# Mutations in an antibody Fv designed against a Roadblock/LAMTOR2 domain protein

The target is a Roadblock/LAMTOR2 domain-containing protein from a Nitrosopumilales archaeon.

Target sequence: MSLVTAEEKQSLEHACKEMLHAQGIRFVGVINQMGRLVTGGFRYGVKPLTNDEQRRVLFMQLVLEVSMRRELDDVLGPVKYIAAKRGEVVKITIPLNKKILVISAEPNTDAEEIANKALEIFK

Starting Fv, with heavy (HC) and light (LC) chains each numbered sequentially: VH: EVQLVESGGGLIQPGGSLRLSCAASGFTIKDYDMSWVRQAPGKGLEWVSVITFDGNTFYADSVKGRFTISRDNSKNTLYLQMSSLRAEDTAVYYCARVDVFDDDYWGQGTMVTVSS VL: DIQMTQSPFTLSASVGDRVTITCRASQSDTSWLNWYQQKPGKAPKLLIYAATSLKSGVPSRFSGSESGTDFTLTISSLQPEDFATYYCQQLYYPQITFGQGTKVEIK

Co-folded model of the target and the binder:
Amino acid sequence: MSLVTAEEKQSLEHACKEMLHAQGIRFVGVINQMGRLVTGGFRYGVKPLTNDEQRRVLFMQLVLEVSMRRELDDVLGPVKYIAAKRGEVVKITIPLNKKILVISAEPNTDAEEIANKALEIFK
Amino acid sequence: EVQLVESGGGLIQPGGSLRLSCAASGFTIKDYDMSWVRQAPGKGLEWVSVITFDGNTFYADSVKGRFTISRDNSKNTLYLQMSSLRAEDTAVYYCARVDVFDDDYWGQGTMVTVSS
Amino acid sequence: DIQMTQSPFTLSASVGDRVTITCRASQSDTSWLNWYQQKPGKAPKLLIYAATSLKSGVPSRFSGSESGTDFTLTISSLQPEDFATYYCQQLYYPQITFGQGTKVEIK
């Protein structure tokens, strides 16, 4: 189970705030192992491409993906980030201990640049 | 050091036009969503308009078609062009920076009085 | 379109009382809820952002909570300087919506 103290939530929230102000960022959020949003969300001025139901499904898929990729951690080392470039969005997924950082960015953004910035801010 | 300073308020007749300005300093206006909020004397806060960082504009139903929000990024200034003014538009007009984590930057307000 | 209901409209309380103000609004990862304090002749001042997070420099007697679509601002021990009008605000693209306000009067 993933319990979040008020202090942990506030620390993650500060990191989300910093990350959300970066150029081209649409969404920054931290989800738990149940696919539930702990903190974060969309930048106000961004119209979401997905509805709430679609995001719930997506978040569960990301939890499963991270879990499946961890099977080779002993051989390949831990996952640092997963990038998915789509026609309308760039998505970055970063495992954070028992939580997952999820970032959505405009399609013309540099996925590696975003991922590296997120790794710095969240560690 | 973020500051927002409104100007351009005053007394105007019904049906008239007026342009409000909001000079921003301490940040680059084009990188933020910006809004106008008004407050009639003795009444609550009422959202008027927003311009998003990428330039989309939205309006409250009460002002749609009569007010136009815009910005001049080279002057770091937000505008509200008001036309076909009515008595119910009488209010203090605030400009504000919109930020989901830090929505605390408001100007001092400028008073618009619409009266015969 | 978002509909906001804030209650009560007016509240009278004594110094030291626990005060609770309620806002009904949408709960979604696409929406954000803020609480503001406004004193006469002044611009609103942010107290709580993201429904529960205390703005830096705001006294710890202020707190925010949420349960479903119900959002609450609590003042744990009312002080004389807390006489003011309080507003909830929801940011839900493209709308920015304010509650009707709660005037808190000190007896």

Every structure and binding outcome described here is predicted by computation, not measured.

(1) Alanine in place of HC Thr52, with leucine in place of HC Phe53, ranks far worse than the starting design. Ala52 loses threonine's contact with target Gly45. Phe53 lies against target Arg43, Gly45 and Val46, whereas leucine reaches only Arg43. The smaller side chains probably cover this target loop less well.

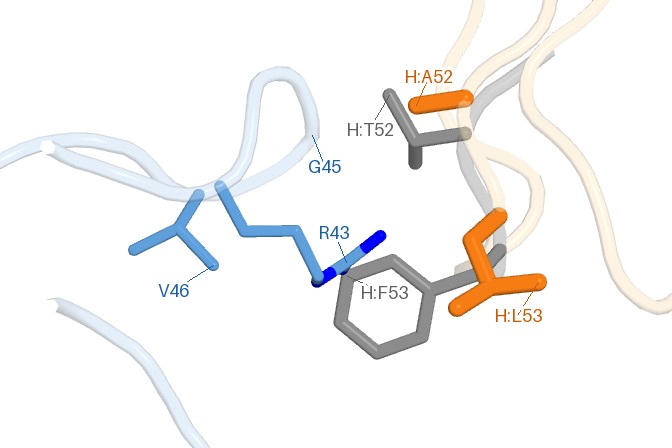
Leucine in place of HC Phe53 and alanine in place of HC Thr52 (old side chains gray, new orange), with target Arg43, Gly45 and Val46 (blue). Throughout, dashed lines are the polar contacts of just the one model drawn; some don't hold up in repeat predictions, and the text doesn't count them.

(2) Glutamine in place of HC Phe101, with valine in place of LC Thr30, is predicted to diminish binding greatly. In the parent sequence, Phe101 rests on target helix residues Glu13, Cys16, Lys17 and Leu20, and Thr30 meets target Phe42 and Pro48. The mutant cannot be placed reliably, but a flexible amide is plausibly a poor substitute for the ring.

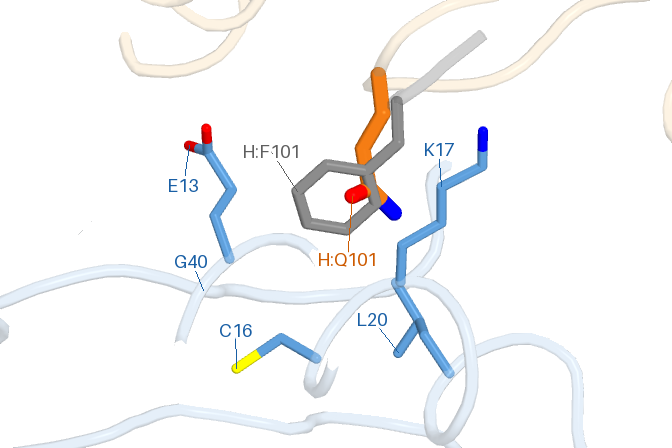
Glutamine in place of HC Phe101, overlaid on the parent pose, with target Glu13, Cys16, Lys17 and Leu20.

(3) A mutant with isoleucine in place of HC Asp33, tyrosine in place of LC Trp32 and arginine in place of LC Ile96 is far inferior by the score. Originally, Asp33 and Ile96 both contact target Tyr44, while Trp32 covers target Gly40 and Gly41 and hydrogen-bonds to the Phe42 backbone. No dependable pose emerges. A smaller ring over the glycines, or a charge beside Tyr44, could be responsible.

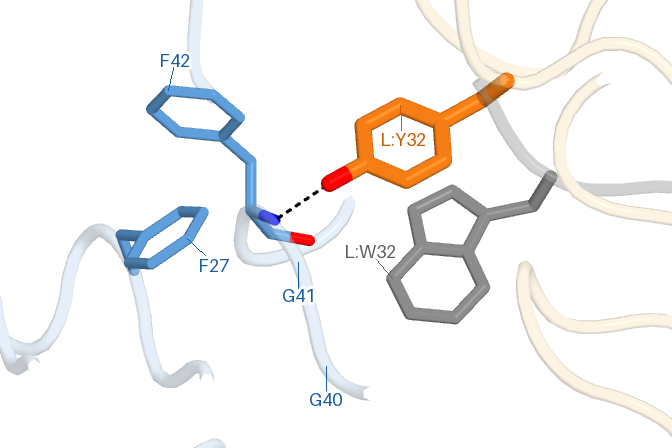
Tyrosine in place of LC Trp32, with target Gly40, Gly41 and Phe42.

(4) Proline in place of HC Tyr32 and asparagine in place of LC Asp29 are expected to reduce affinity sharply. In the parent sequence, Tyr32 only grazes target Arg43, and Asp29 forms a salt bridge with target Arg55 despite the nearby negative charge of target Asp52. The new pose is uncertain. Asparagine cannot make that bridge, and proline may distort the first HC loop.

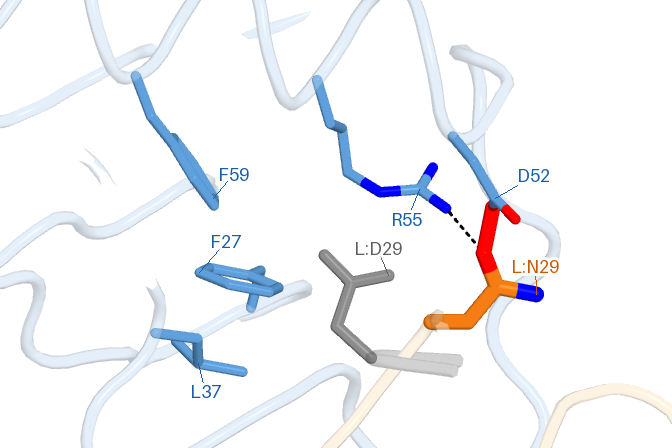
Asparagine in place of LC Asp29, with target Asp52 and Arg55.

(5) With asparagine in place of HC Asp33 and methionine in place of LC Gln95, the design ranks far worse. Residue 33 still lies against target Tyr44, but its hydrogen bond moves from the backbone of target Gly45 to that of Tyr44. Residue 95 makes little contact in either form. These small differences do not explain so large a drop.

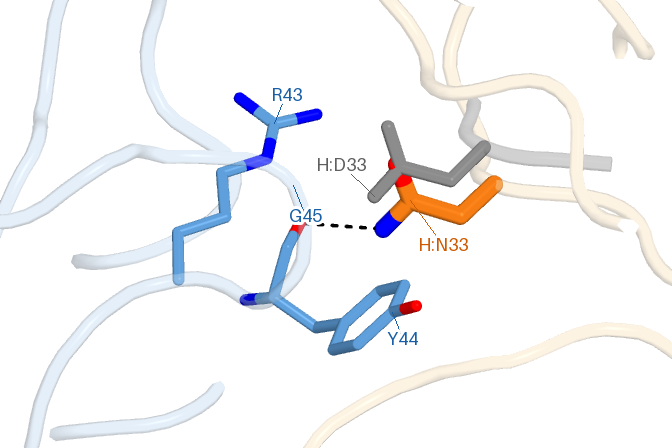
Asparagine in place of HC Asp33, with target Arg43, Tyr44 and Gly45.

(6) Asparagine in place of HC Asp31, serine in place of HC Phe101 and lysine in place of LC Leu54 are together predicted to diminish binding severely. Beforehand, the Asp31 backbone hydrogen-bonds to target Arg43, and Leu54 scarcely reaches target Gln10. The new contacts are unresolved, though loss of the ring against the target helix is again a likely contributor.

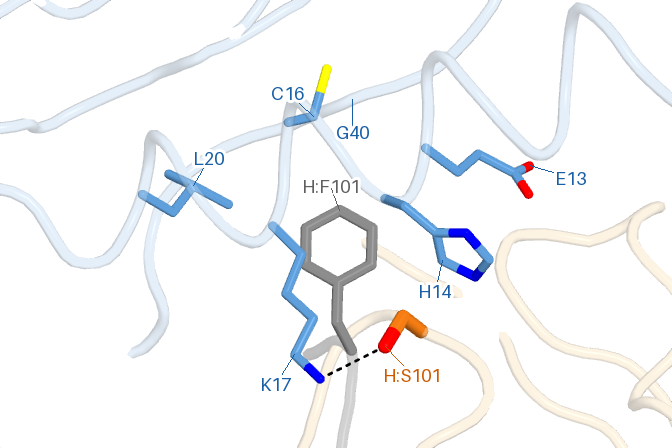
Serine in place of HC Phe101, with target Glu13, Cys16, Lys17 and Leu20.

(7) Serine in place of HC Asp31, with aspartate in place of LC Thr30, is markedly inferior by the score. The mutant has no trustworthy pose. Serine could in principle keep the backbone bond to target Arg43, whereas aspartate puts a charge where threonine meets target Phe42 and Pro48, which may suit that nonpolar patch poorly.

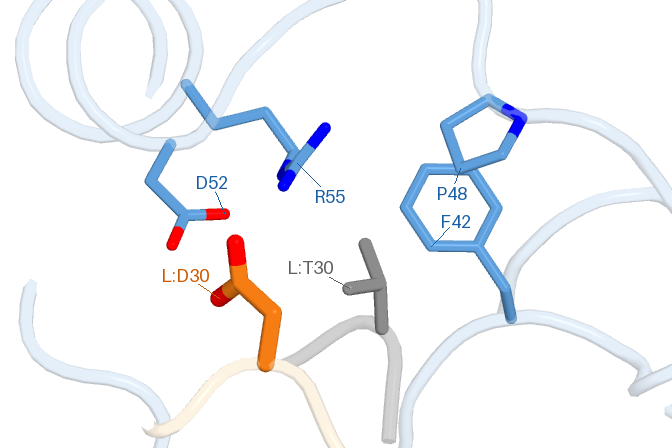
Aspartate in place of LC Thr30, overlaid on the parent pose, with target Phe42, Pro48, Asp52 and Arg55.

(8) Tyrosine in place of HC Val100, with histidine in place of LC Pro94, is predicted to boost binding, and this mutant becomes the parent sequence. Valine contacts only target Tyr44, while tyrosine also reaches target Leu20 and Arg43 and hydrogen-bonds to the Tyr44 backbone. His94 keeps proline's backbone bond to Tyr44. The pose shifts, pairing HC Asp99 with target Lys17 but removing the contacts of HC Asp33 and Thr52 with target Gly45. Either mutation could account for the gain.

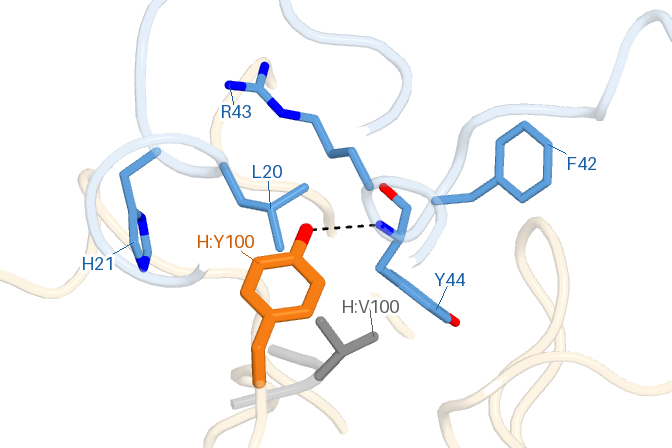
Tyrosine in place of HC Val100, with target Leu20, Arg43 and Tyr44.

(9) A mutant with glutamate in place of HC Asp54, tyrosine in place of HC Phe101 and phenylalanine in place of LC Tyr49 ranks better and is carried forward. Tyr101 keeps the ring on the helix and adds hydrogen bonds to target Thr39 and the Gly40 backbone. Phe49 stays against target Glu13 without tyrosine's hydrogen bond, and Glu54 merely brushes target Arg43. HC Asp102 and Asp103 gain salt bridges to target Lys17. The Tyr101 hydroxyl is a plausible cause, although it is not tested alone.

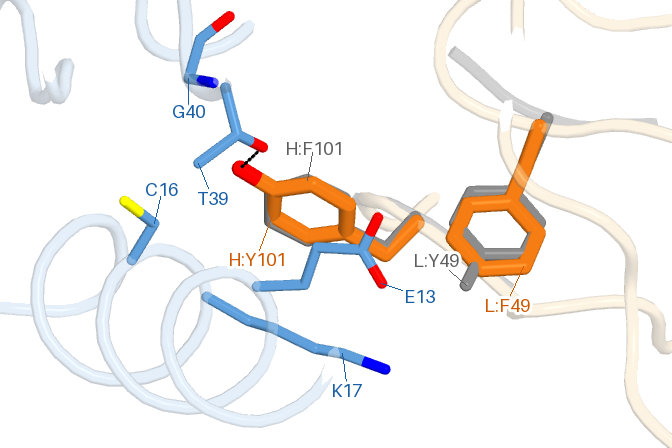
Tyrosine in place of HC Phe101 and phenylalanine in place of LC Tyr49, with target Glu13, Lys17, Thr39 and Gly40.

(10) Glycine in place of HC Asp33, with valine back in place of HC Tyr100, is expected to enhance affinity, and both enter the parent sequence. Each position now touches target Tyr44 only lightly, yet HC Asp31, Thr52 and Phe53 regain contacts with target Arg43, Gly45 and Val46, respectively. Removing bulk may let this loop settle against the HC. The extra contacts of Tyr100 appear dispensable here.

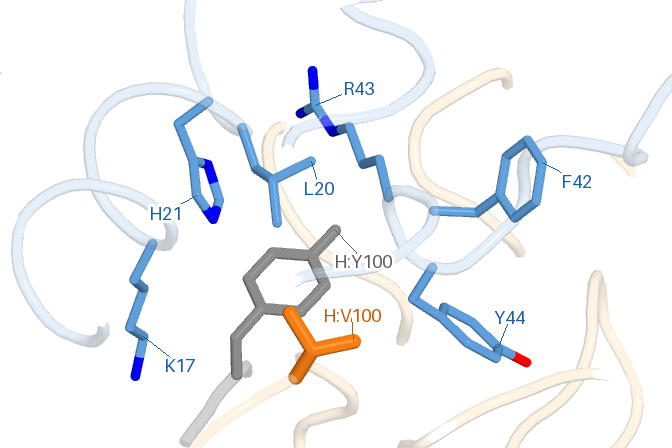
Valine in place of HC Tyr100, with target Lys17, Leu20, Phe42 and Tyr44.

(11) Tyrosine in place of LC Phe49, with tryptophan in place of LC Ile96, is inferior by the score. Tyr49 recovers its hydrogen bond to target Glu13, but Trp96 loses isoleucine's contact with target Tyr44, and the HC contacts just regained disappear. Tryptophan may be too large for this site.

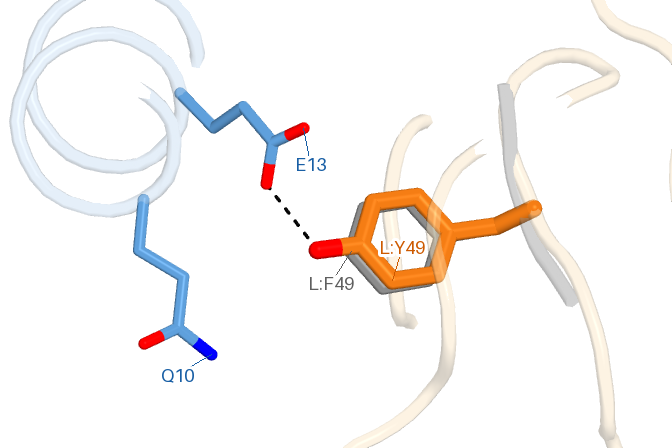
Tyrosine in place of LC Phe49, with target Gln10 and Glu13.

(12) With glycine in place of LC Ser28 and glutamate in place of LC Leu91, the mutant ranks far worse. In the parent sequence, Ser28 hardly meets target Asp52, while Leu91 presses on target Tyr44. No reliable complex is predicted, but burying a carboxylate against that ring would probably be costly.

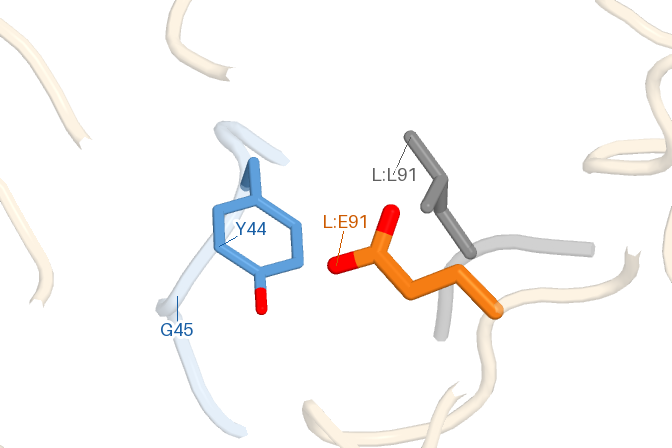
Glutamate in place of LC Leu91, overlaid on the parent pose, with target Tyr44 and Gly45.

(13) Tryptophan in place of HC Tyr101 and alanine in place of LC Ser28 are expected to reduce affinity greatly. Trp101 keeps the helix contacts and a hydrogen bond to target Thr39, and adds contact with target Leu20. It rests against target Gly40 but loses the bond to its backbone. Ala28 remains marginal, so the larger ring and missing hydroxyl are the likelier causes.

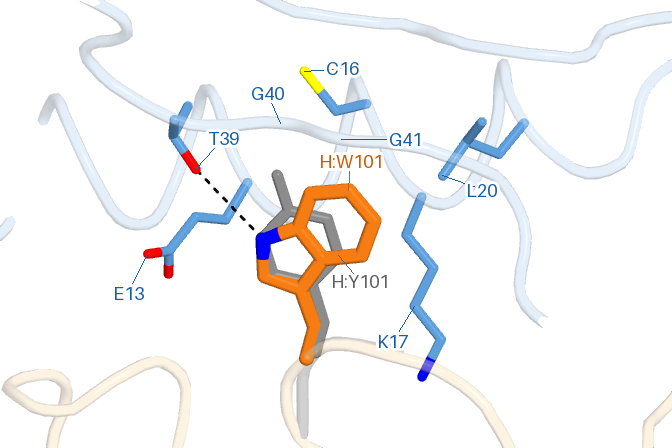
Tryptophan in place of HC Tyr101, with target Lys17, Leu20, Thr39 and Gly40.

(14) Phenylalanine in place of HC Val98, with glutamine in place of HC Asp103, ranks worse. Residue 98 still contacts target Tyr44, but Gln103 gives up the salt bridge to target Lys17. HC Asp31, Thr52 and Phe53 lose loop contacts, while HC Phe58 gains contacts with target Tyr44 and Gly45. The lost charge, the added bulk or both may be responsible.

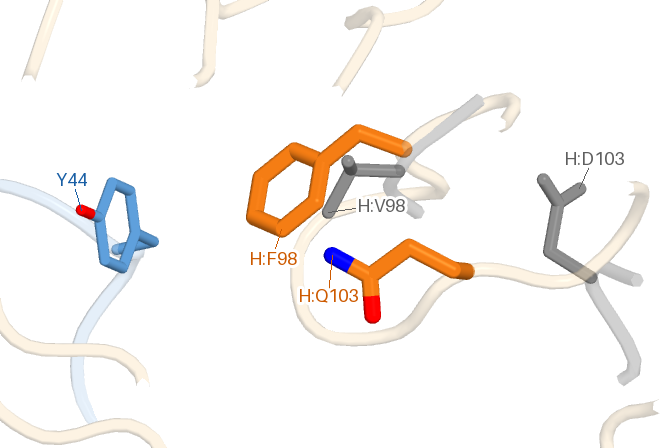
Phenylalanine in place of HC Val98 and glutamine in place of HC Asp103, with target Tyr44 and the parent overlaid on the new pose.

Mutant 10 is the best design overall, ranking far better than the start and giving a confidently predicted interface. It carries HC Gly33, Glu54 and Tyr101, and LC Phe49 and His94.

Final sequence: VH: EVQLVESGGGLIQPGGSLRLSCAASGFTIKDYGMSWVRQAPGKGLEWVSVITFEGNTFYADSVKGRFTISRDNSKNTLYLQMSSLRAEDTAVYYCARVDVYDDDYWGQGTMVTVSS VL: DIQMTQSPFTLSASVGDRVTITCRASQSDTSWLNWYQQKPGKAPKLLIFAATSLKSGVPSRFSGSESGTDFTLTISSLQPEDFATYYCQQLYYHQITFGQGTKVEIK

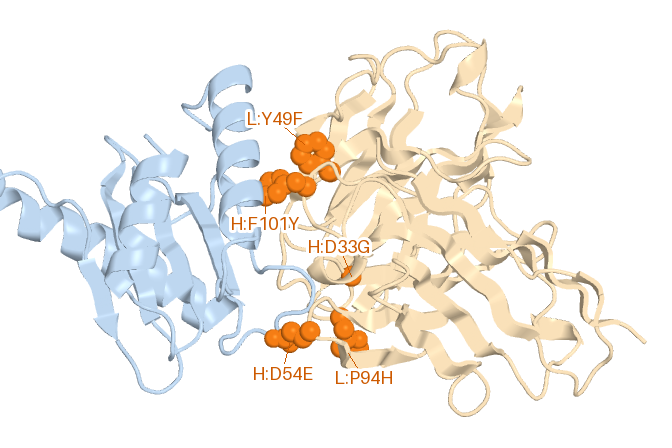
The final complex, with the target pale blue, the binder pale orange and side chains that differ from the start as orange spheres.

The predictions favor a binder that surrounds target Tyr44 with modest aliphatic side chains (HC Val50 and Val98, LC Leu91 and Ile96) and offers it a backbone hydrogen bond from LC residue 94. Along the same target loop, they favor LC Trp32 over Gly40 and Gly41, and HC Thr52 and Phe53 with LC Tyr93 around Gly45 and Val46. On the helix, the preferred residue at HC 101 is tyrosine, which also bonds to target Thr39 and Gly40, while acidic HC residues 102 and 103 pair with target Lys17.

Because every mutant combines mutations, the cautions are inferences. The predictions disfavor charge or extra bulk around target Tyr44, smaller residues at HC 52 and 53, and either a nonaromatic polar residue or tryptophan at HC 101.